The target is the flagellar basal body rod protein FlgB from Planctomycetota.

Target sequence: MNLMSLITDNIAEILIKIVKFTQTRQKILIQNIINVQNPGFVPKELEVDEFSIVINNAVDEHIRNQRLVLHDTENIKFGHSGSIEVKPVVDEHGKKLLAQNQTEYIERQISKLWENSLNQKVAAELLRQKQGTIPIDY

Starting nanobody, numbered sequentially along its chain: QLQLVESGGGLVQAGGSMRLSCAASGTILFMVMGWHRQAPGKQRELVAKIRYDDTTYDDSVKGRFTISRDNTKNTVYLQMNSLKVEDTAVYYCAAVNFFSSEYSYWGQGTQVTVSS

Modelled complex:
């Protein structure tokens, strides 16, 4: 079985959530960088661990029972309209770094931004491959 | 909790080949999977990792080792060719979630011994 047979409609929906999550996270991380000189700025982050757990559980449920289940968490809500709402939280480690060492703070934000971009690229590529197997077109 | 079990290790002559397998107890679809090794008296080092189809190799194994994955079987492989005595080590399978470096899952390891 190849990867294309794994990208069912349910998995494609999970991939869409991943793309949306990474898009939101990108905006947050960029704001953390461009506000480094702004007095009183408090850096934010998304709850990546919460999202990762939901996504892994959703994939396991799909494999086991062929159904898509996306459970809300404290900071991540999945609406009936197919939307995802992600509540940013204070990045306490980033807040401490910003007060103590701006160079290390910026390096950490750039590292996160790079990792986030790789995850977005993977999810988008898998979606493009799925769409390429569906007759659509104009 | 994701569990990882390695297999395929053993004794092999220098110049030979060996394939390691790592079976996961759950989905690895959105995991970065990797192989690490620890030689006697040395620190554990990354050998190879794979994020979806994007692979990274330590310079000492490039061209000789190939990491691959089968997401339908939740299994990761390390094909080791042209083995050298310095490849002797315990090889560990590892997994990390795409979205977090906080999730490190490790197998128990499998011994690879390359004799001259």

All structures and binding changes described here are computational predictions, not experimental observations.

## Mutant 1: positions 29 and 30

The binder's CDR1 loop receives L to W at position 29 and F to Y at position 30. L29 only grazes target L3 and I11, while F30 rests against target I14, L15, I18 and V59. Predicted binding is reduced, and the starting design is kept. The mutant cannot be placed reliably on the target. A hydroxyl may suit that hydrophobic patch poorly, but the bulky tryptophan could also be responsible.

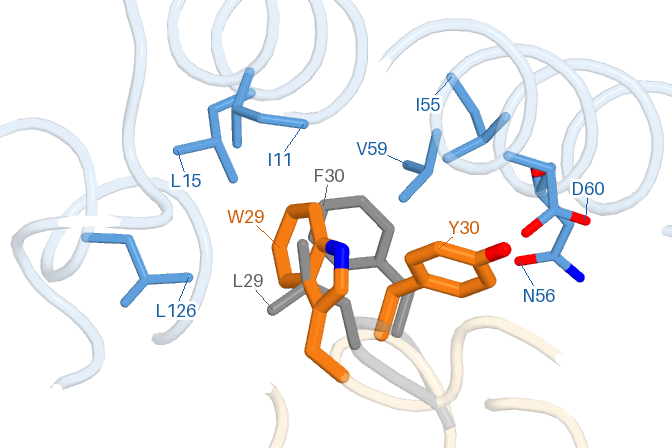
L to W at position 29 and F to Y at position 30, overlaid on the earlier pose near target I11, L15 and V59, with old side chains gray, new ones orange and target residues blue. These views use one predicted model apiece and draw its polar contacts as dashes; a bond that most other predictions lack is treated as absent in the text.

## Mutant 2: position 100

In CDR3, S to V at position 100 replaces a serine that hydrogen-bonds to target D49. The result is a predicted loss. The new binding geometry is uncertain, but valine's side chain cannot donate a hydrogen bond and probably deprives the carboxylate of a partner.

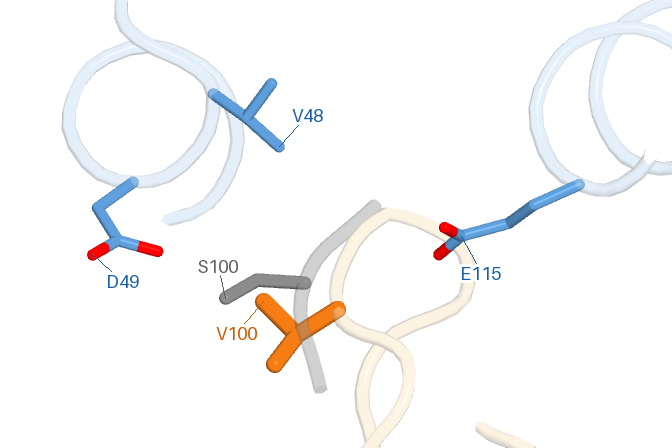
S to V at position 100, near target V48 and D49.

## Mutant 3: positions 30 and 52

F to S at position 30 accompanies Y to R at position 52, in CDR2. F30 covers the patch around target L15, and Y52 contacts target L3, V122 and L126 while hydrogen-bonding to Q129. Predicted binding is greatly reduced, with no dependable pose. Exchanging two aromatic rings for polar groups plausibly costs hydrophobic contact, though their shares cannot be separated.

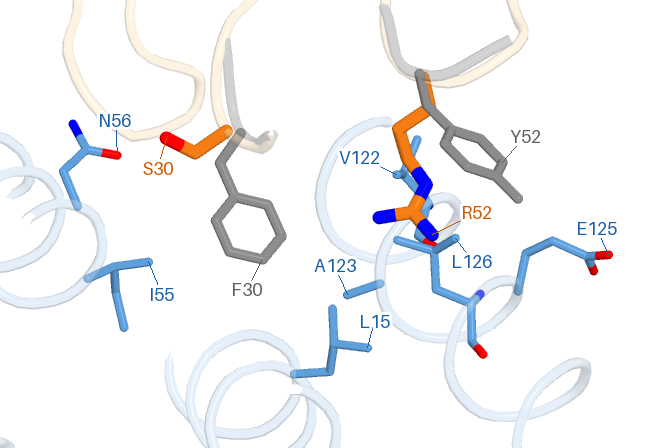
F to S at position 30 and Y to R at position 52, overlaid on the earlier pose near target L15, V122 and L126.

## Mutant 4: position 103

Y to S at position 103 removes a CDR3 ring lying against target I53. Predicted binding is essentially unchanged, and the mutation is not carried forward. The serine only brushes target D49, which suggests that the ring's contact contributes little.

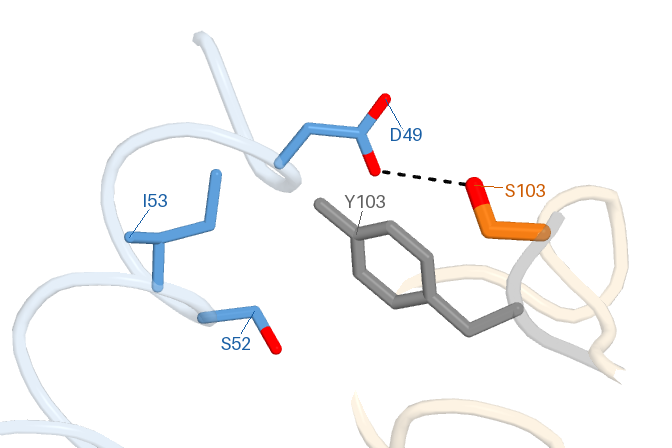
Y to S at position 103, near target D49 and I53.

## Mutant 5: positions 27 and 30

Here T to A at position 27 joins F to S at position 30. T27 touches target V59 and I63, beside the patch that binder F30 covers. A large predicted loss follows, and the pose is unresolved. Both mutants containing S30 fare very badly, pointing to the phenyl ring as an anchor, although neither tests its removal alone.

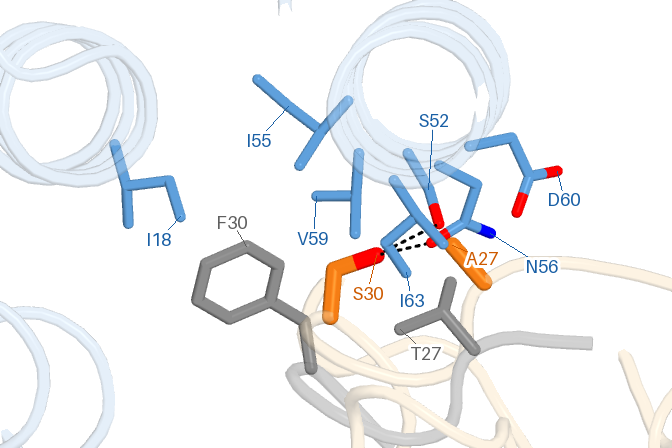
T to A at position 27 and F to S at position 30, near target I18, V59 and I63.

## Mutant 6: positions 98 and 102

CDR3 receives F to N at position 98 and E to H at position 102. F98 contacts target N119 and V122, and its backbone hydrogen-bonds to N119; E102 makes marginal contact with target D49. Predicted binding is reduced. Without a trustworthy pose, the contacts cannot explain why.

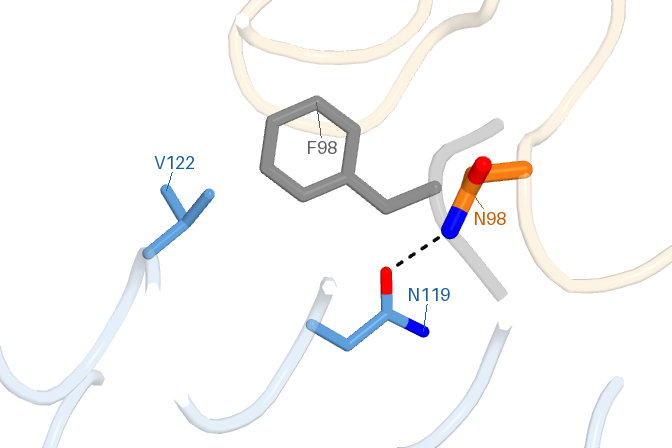
F to N at position 98, near target N119 and V122.

## Mutant 7: positions 30 and 102

F to W at position 30 enlarges the ring on the target's hydrophobic patch, and E to Y at position 102 replaces the glutamate skirting target D49. This pair gives a predicted loss and no reliable placement. The patch may fit phenylalanine better than a larger ring, but position 102 could also contribute.

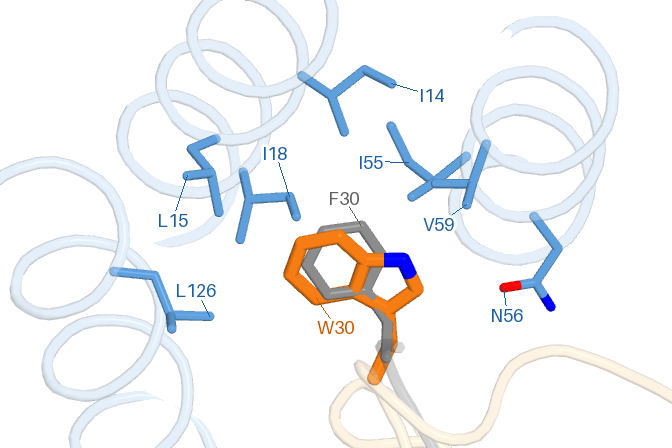
F to W at position 30, near target I14, L15, I18 and V59.

## Mutant 8: positions 97 and 99

The mutations are N to L at position 97 and F to Y at position 99, both in CDR3. N97 hydrogen-bonds to target S52 and N56, while F99 nestles among target I18, V48, F51, S52 and N119. Predicted binding is reduced, and the geometry is uncertain. Leucine cannot make the amide's hydrogen bonds, and tyrosine brings a hydroxyl to a largely nonpolar site. Either could account for the loss.

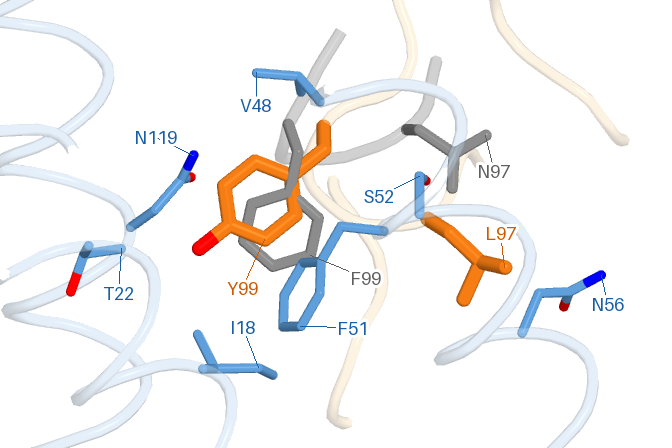
N to L at position 97 and F to Y at position 99, near target F51, S52 and N56.

## Mutant 9: positions 31 and 100

M to Y at position 31, in CDR1, comes with S to R at position 100. M31 lightly touches target N56, and S100 hydrogen-bonds to target D49. Predicted binding stays about level, so the starting design remains the best design so far. Y31 is still peripheral, while R100 forms a salt bridge with target D49 and contacts S52. Binder N97 loses its hydrogen bond to target S52, perhaps offsetting the new charge pair.

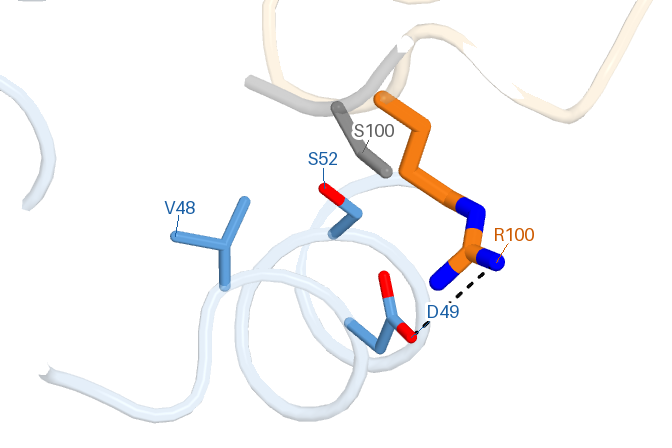
S to R at position 100, near target D49 and S52.

## Mutant 10: positions 51 and 52

CDR2 receives R to L at position 51 and Y to G at position 52. R51 hydrogen-bonds to target N119 and touches V122, and Y52 spans target L3, V122, L126 and Q129. The outcome is a predicted loss, with no well-defined pose. Glycine may leave the nonpolar surface uncovered or loosen the loop, and losing the arginine may also matter.

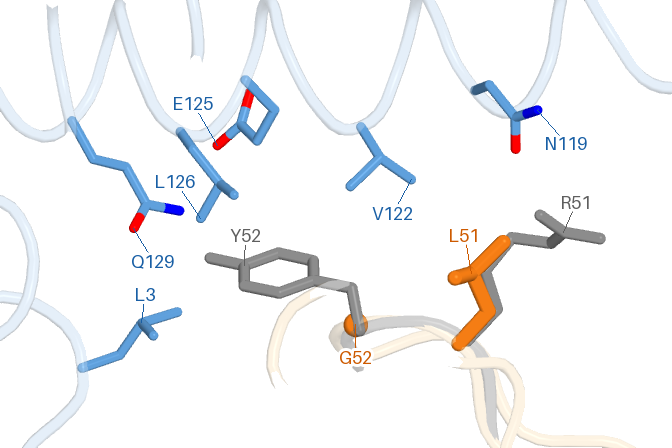
R to L at position 51 and Y to G at position 52, overlaid on the earlier pose near target N119, V122 and L126.

## Mutant 11: positions 98 and 100

F to Q at position 98 is paired with S to R at position 100, replacing the ring against target N119 and V122 and the serine bonded to target D49. Predicted binding is greatly improved, making this the best design so far.

Q98 keeps the backbone hydrogen bond to target N119, while R100 lies against target V48 and forms a salt bridge with D49. Binder N97 trades its bond to target S52 for one to D49, and binder T27 gains contact with target N56. Binder Y52 and F99 lose their links to target Q129 and I18, respectively. Fuller pairing of the carboxylate may help, but R100 brings no net gain in mutant 9, so the credit belongs to the combination.

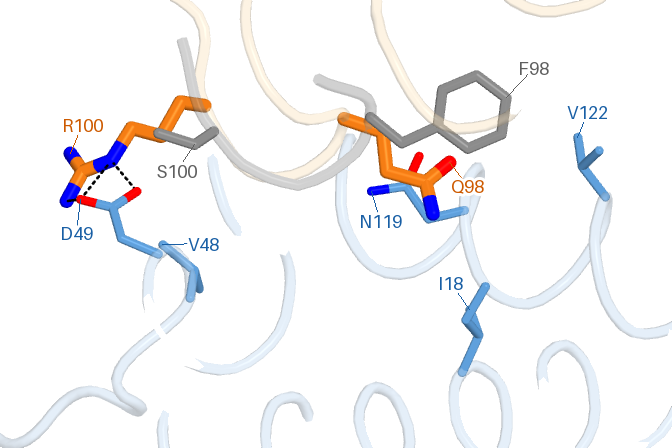
F to Q at position 98 and S to R at position 100, near target V48, D49 and N119.

## Mutant 12: position 98

Q to I at position 98 replaces the new glutamine beside target N119. There is a further predicted gain, and I98 is carried forward. The backbone hydrogen bond persists, binder L29 settles against target L3, and binder Y52 gains a hydrogen bond to target N119. Since position 98 keeps the same partner, the β-branched side chain may act by shaping the loop.

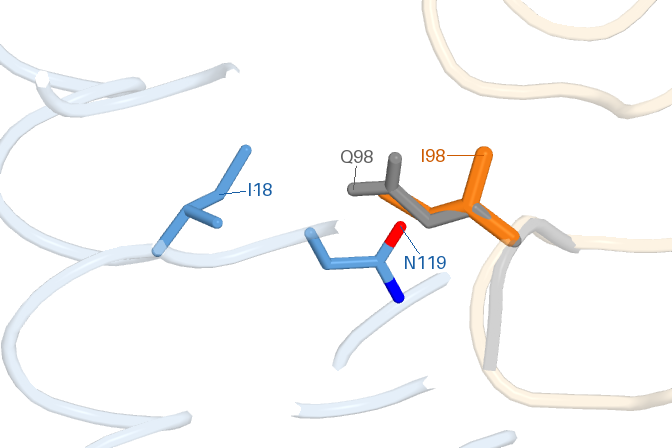
Q to I at position 98, near target I18 and N119.

## Mutant 13: positions 26 and 98

G to K at position 26, in CDR1, accompanies I to L at position 98. G26 just reaches target D60, and I98 contacts target N119. Predicted binding is sharply reduced. Both new residues keep those contacts, but others shift. Binder L29 and Y52 lose the interactions just gained, and binder N97 switches from target D49 to N56, while binder Y52 and F99 pick up target L126 and T22. Either mutation might seat the loops less favorably.

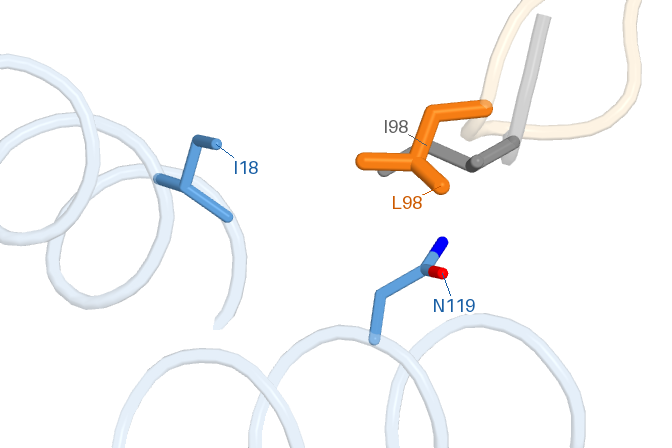
I to L at position 98, near target I18 and N119.

## Mutant 14: positions 52 and 53

CDR2 receives Y to V at position 52 and D to L at position 53. In the best design so far, Y52 touches target L3 and V122 and hydrogen-bonds to N119, whereas D53 has no stable partner. Predicted binding is improved, and both mutations are kept. V52 and L53 each meet target V122, although binder L29 loses contact with target L3 and binder R51 loses its bond to target N119. Hydrophobic cover of the target valine probably outweighs these losses.

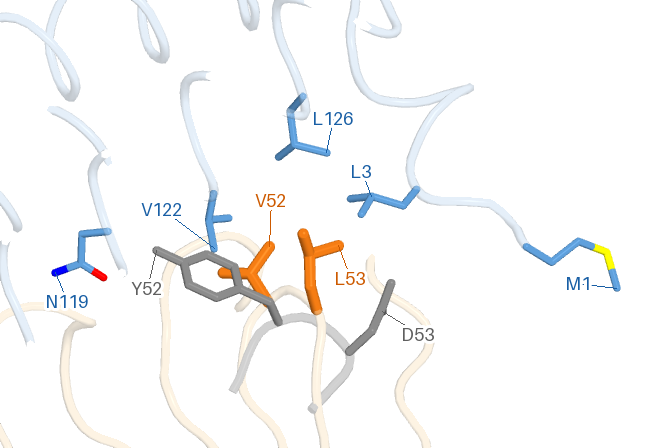
Y to V at position 52 and D to L at position 53, near target L3, N119 and V122.

## Mutant 15: position 26

G to P at position 26 replaces the glycine that grazes target D60. The predicted loss is large. Proline presses against that aspartate, while binder T27 loses both its contact and its backbone hydrogen bond with it. Glycine's small size or flexibility likely lets its neighbor approach the target.

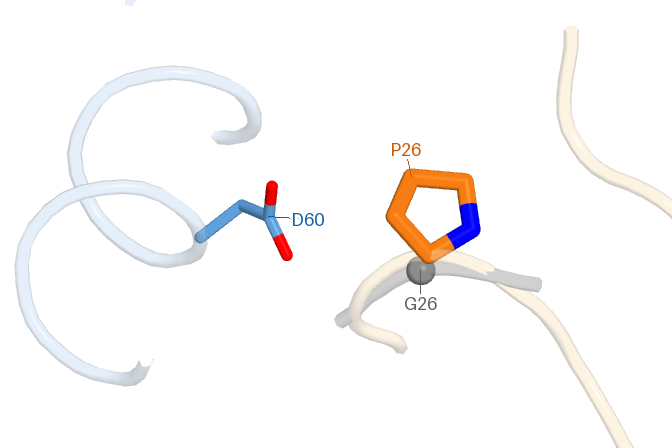
G to P at position 26, near target D60.

## Mutant 16: positions 26 and 27

G to R at position 26 joins T to Y at position 27. G26 sits at the edge of target D60; T27 contacts target N56, V59 and D60, with a backbone hydrogen bond to the last. Predicted binding is greatly reduced. R26 does form a salt bridge with target D60 and a hydrogen bond to N57, but Y27, against target V59 and I63, lacks the backbone bond. Binder N97 also switches from target D49 to S52. The added salt bridge apparently cannot compensate for the altered fit.

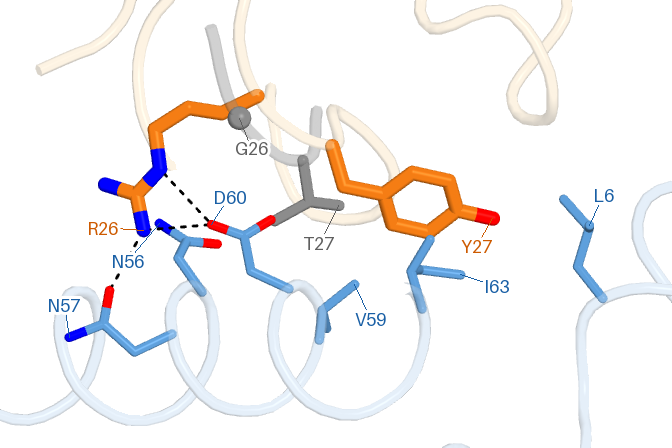
G to R at position 26 and T to Y at position 27, near target N57, V59, D60 and I63.

## Mutant 17: positions 51 and 99

R to M at position 51 is combined with F to M at position 99. R51 now leans on target L118, and F99 sits among target F21, V48, F51 and N119. A large predicted loss results, with no reliable pose. Flexible methionine may fill the aromatic ring's site poorly, though the effect of position 51 is not separated.

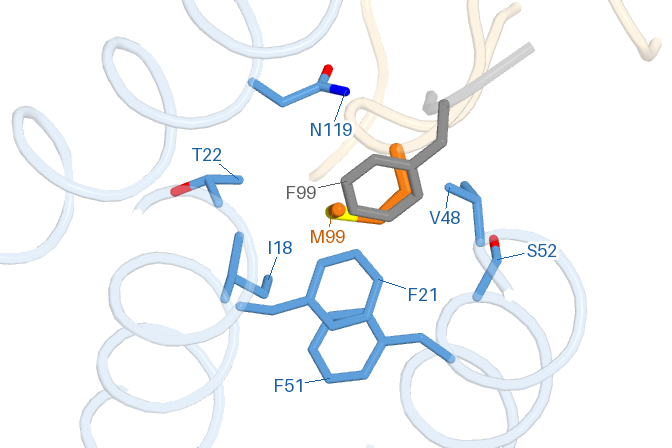
F to M at position 99, near target F21, V48 and F51.

## What the target favors

The best design overall is mutant 14, with predicted binding greatly improved over the start. It carries Y to V at position 52, D to L at position 53, F to I at position 98 and S to R at position 100.

Final sequence: QLQLVESGGGLVQAGGSMRLSCAASGTILFMVMGWHRQAPGKQRELVAKIRVLDTTYDDSVKGRFTISRDNTKNTVYLQMNSLKVEDTAVYYCAAVNIFRSEYSYWGQGTQVTVSS

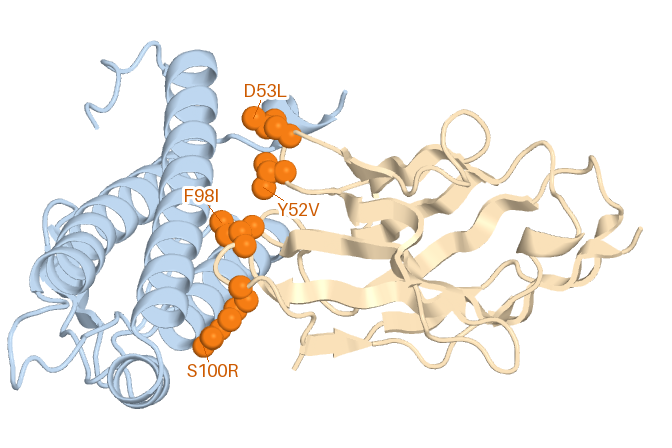
The final complex, with the target pale blue, the binder pale orange and side chains that differ from the start as orange spheres.

The predictions favor a binder that covers the nonpolar surfaces of FlgB's helices. Binder F30 faces target I14, L15, I18, I55 and V59, binder F99 faces target F21, V48 and F51, and aliphatic residues at binder positions 52 and 53 meet target V122. These preferences come from paired mutations, so each is an inference.

Polar contacts complete the interface. Target D49 is best served by binder R100 together with N97. Target N119 hydrogen-bonds to the backbone at binder position 98, where isoleucine is favored, and target D60 to the backbone of binder T27, with glycine preferred beside it. The ring at binder position 103 appears dispensable.

The predictions argue against replacing binder G26, exchanging F30 or F99, or putting valine opposite target D49. They also caution against adding a contact at the expense of an existing backbone hydrogen bond.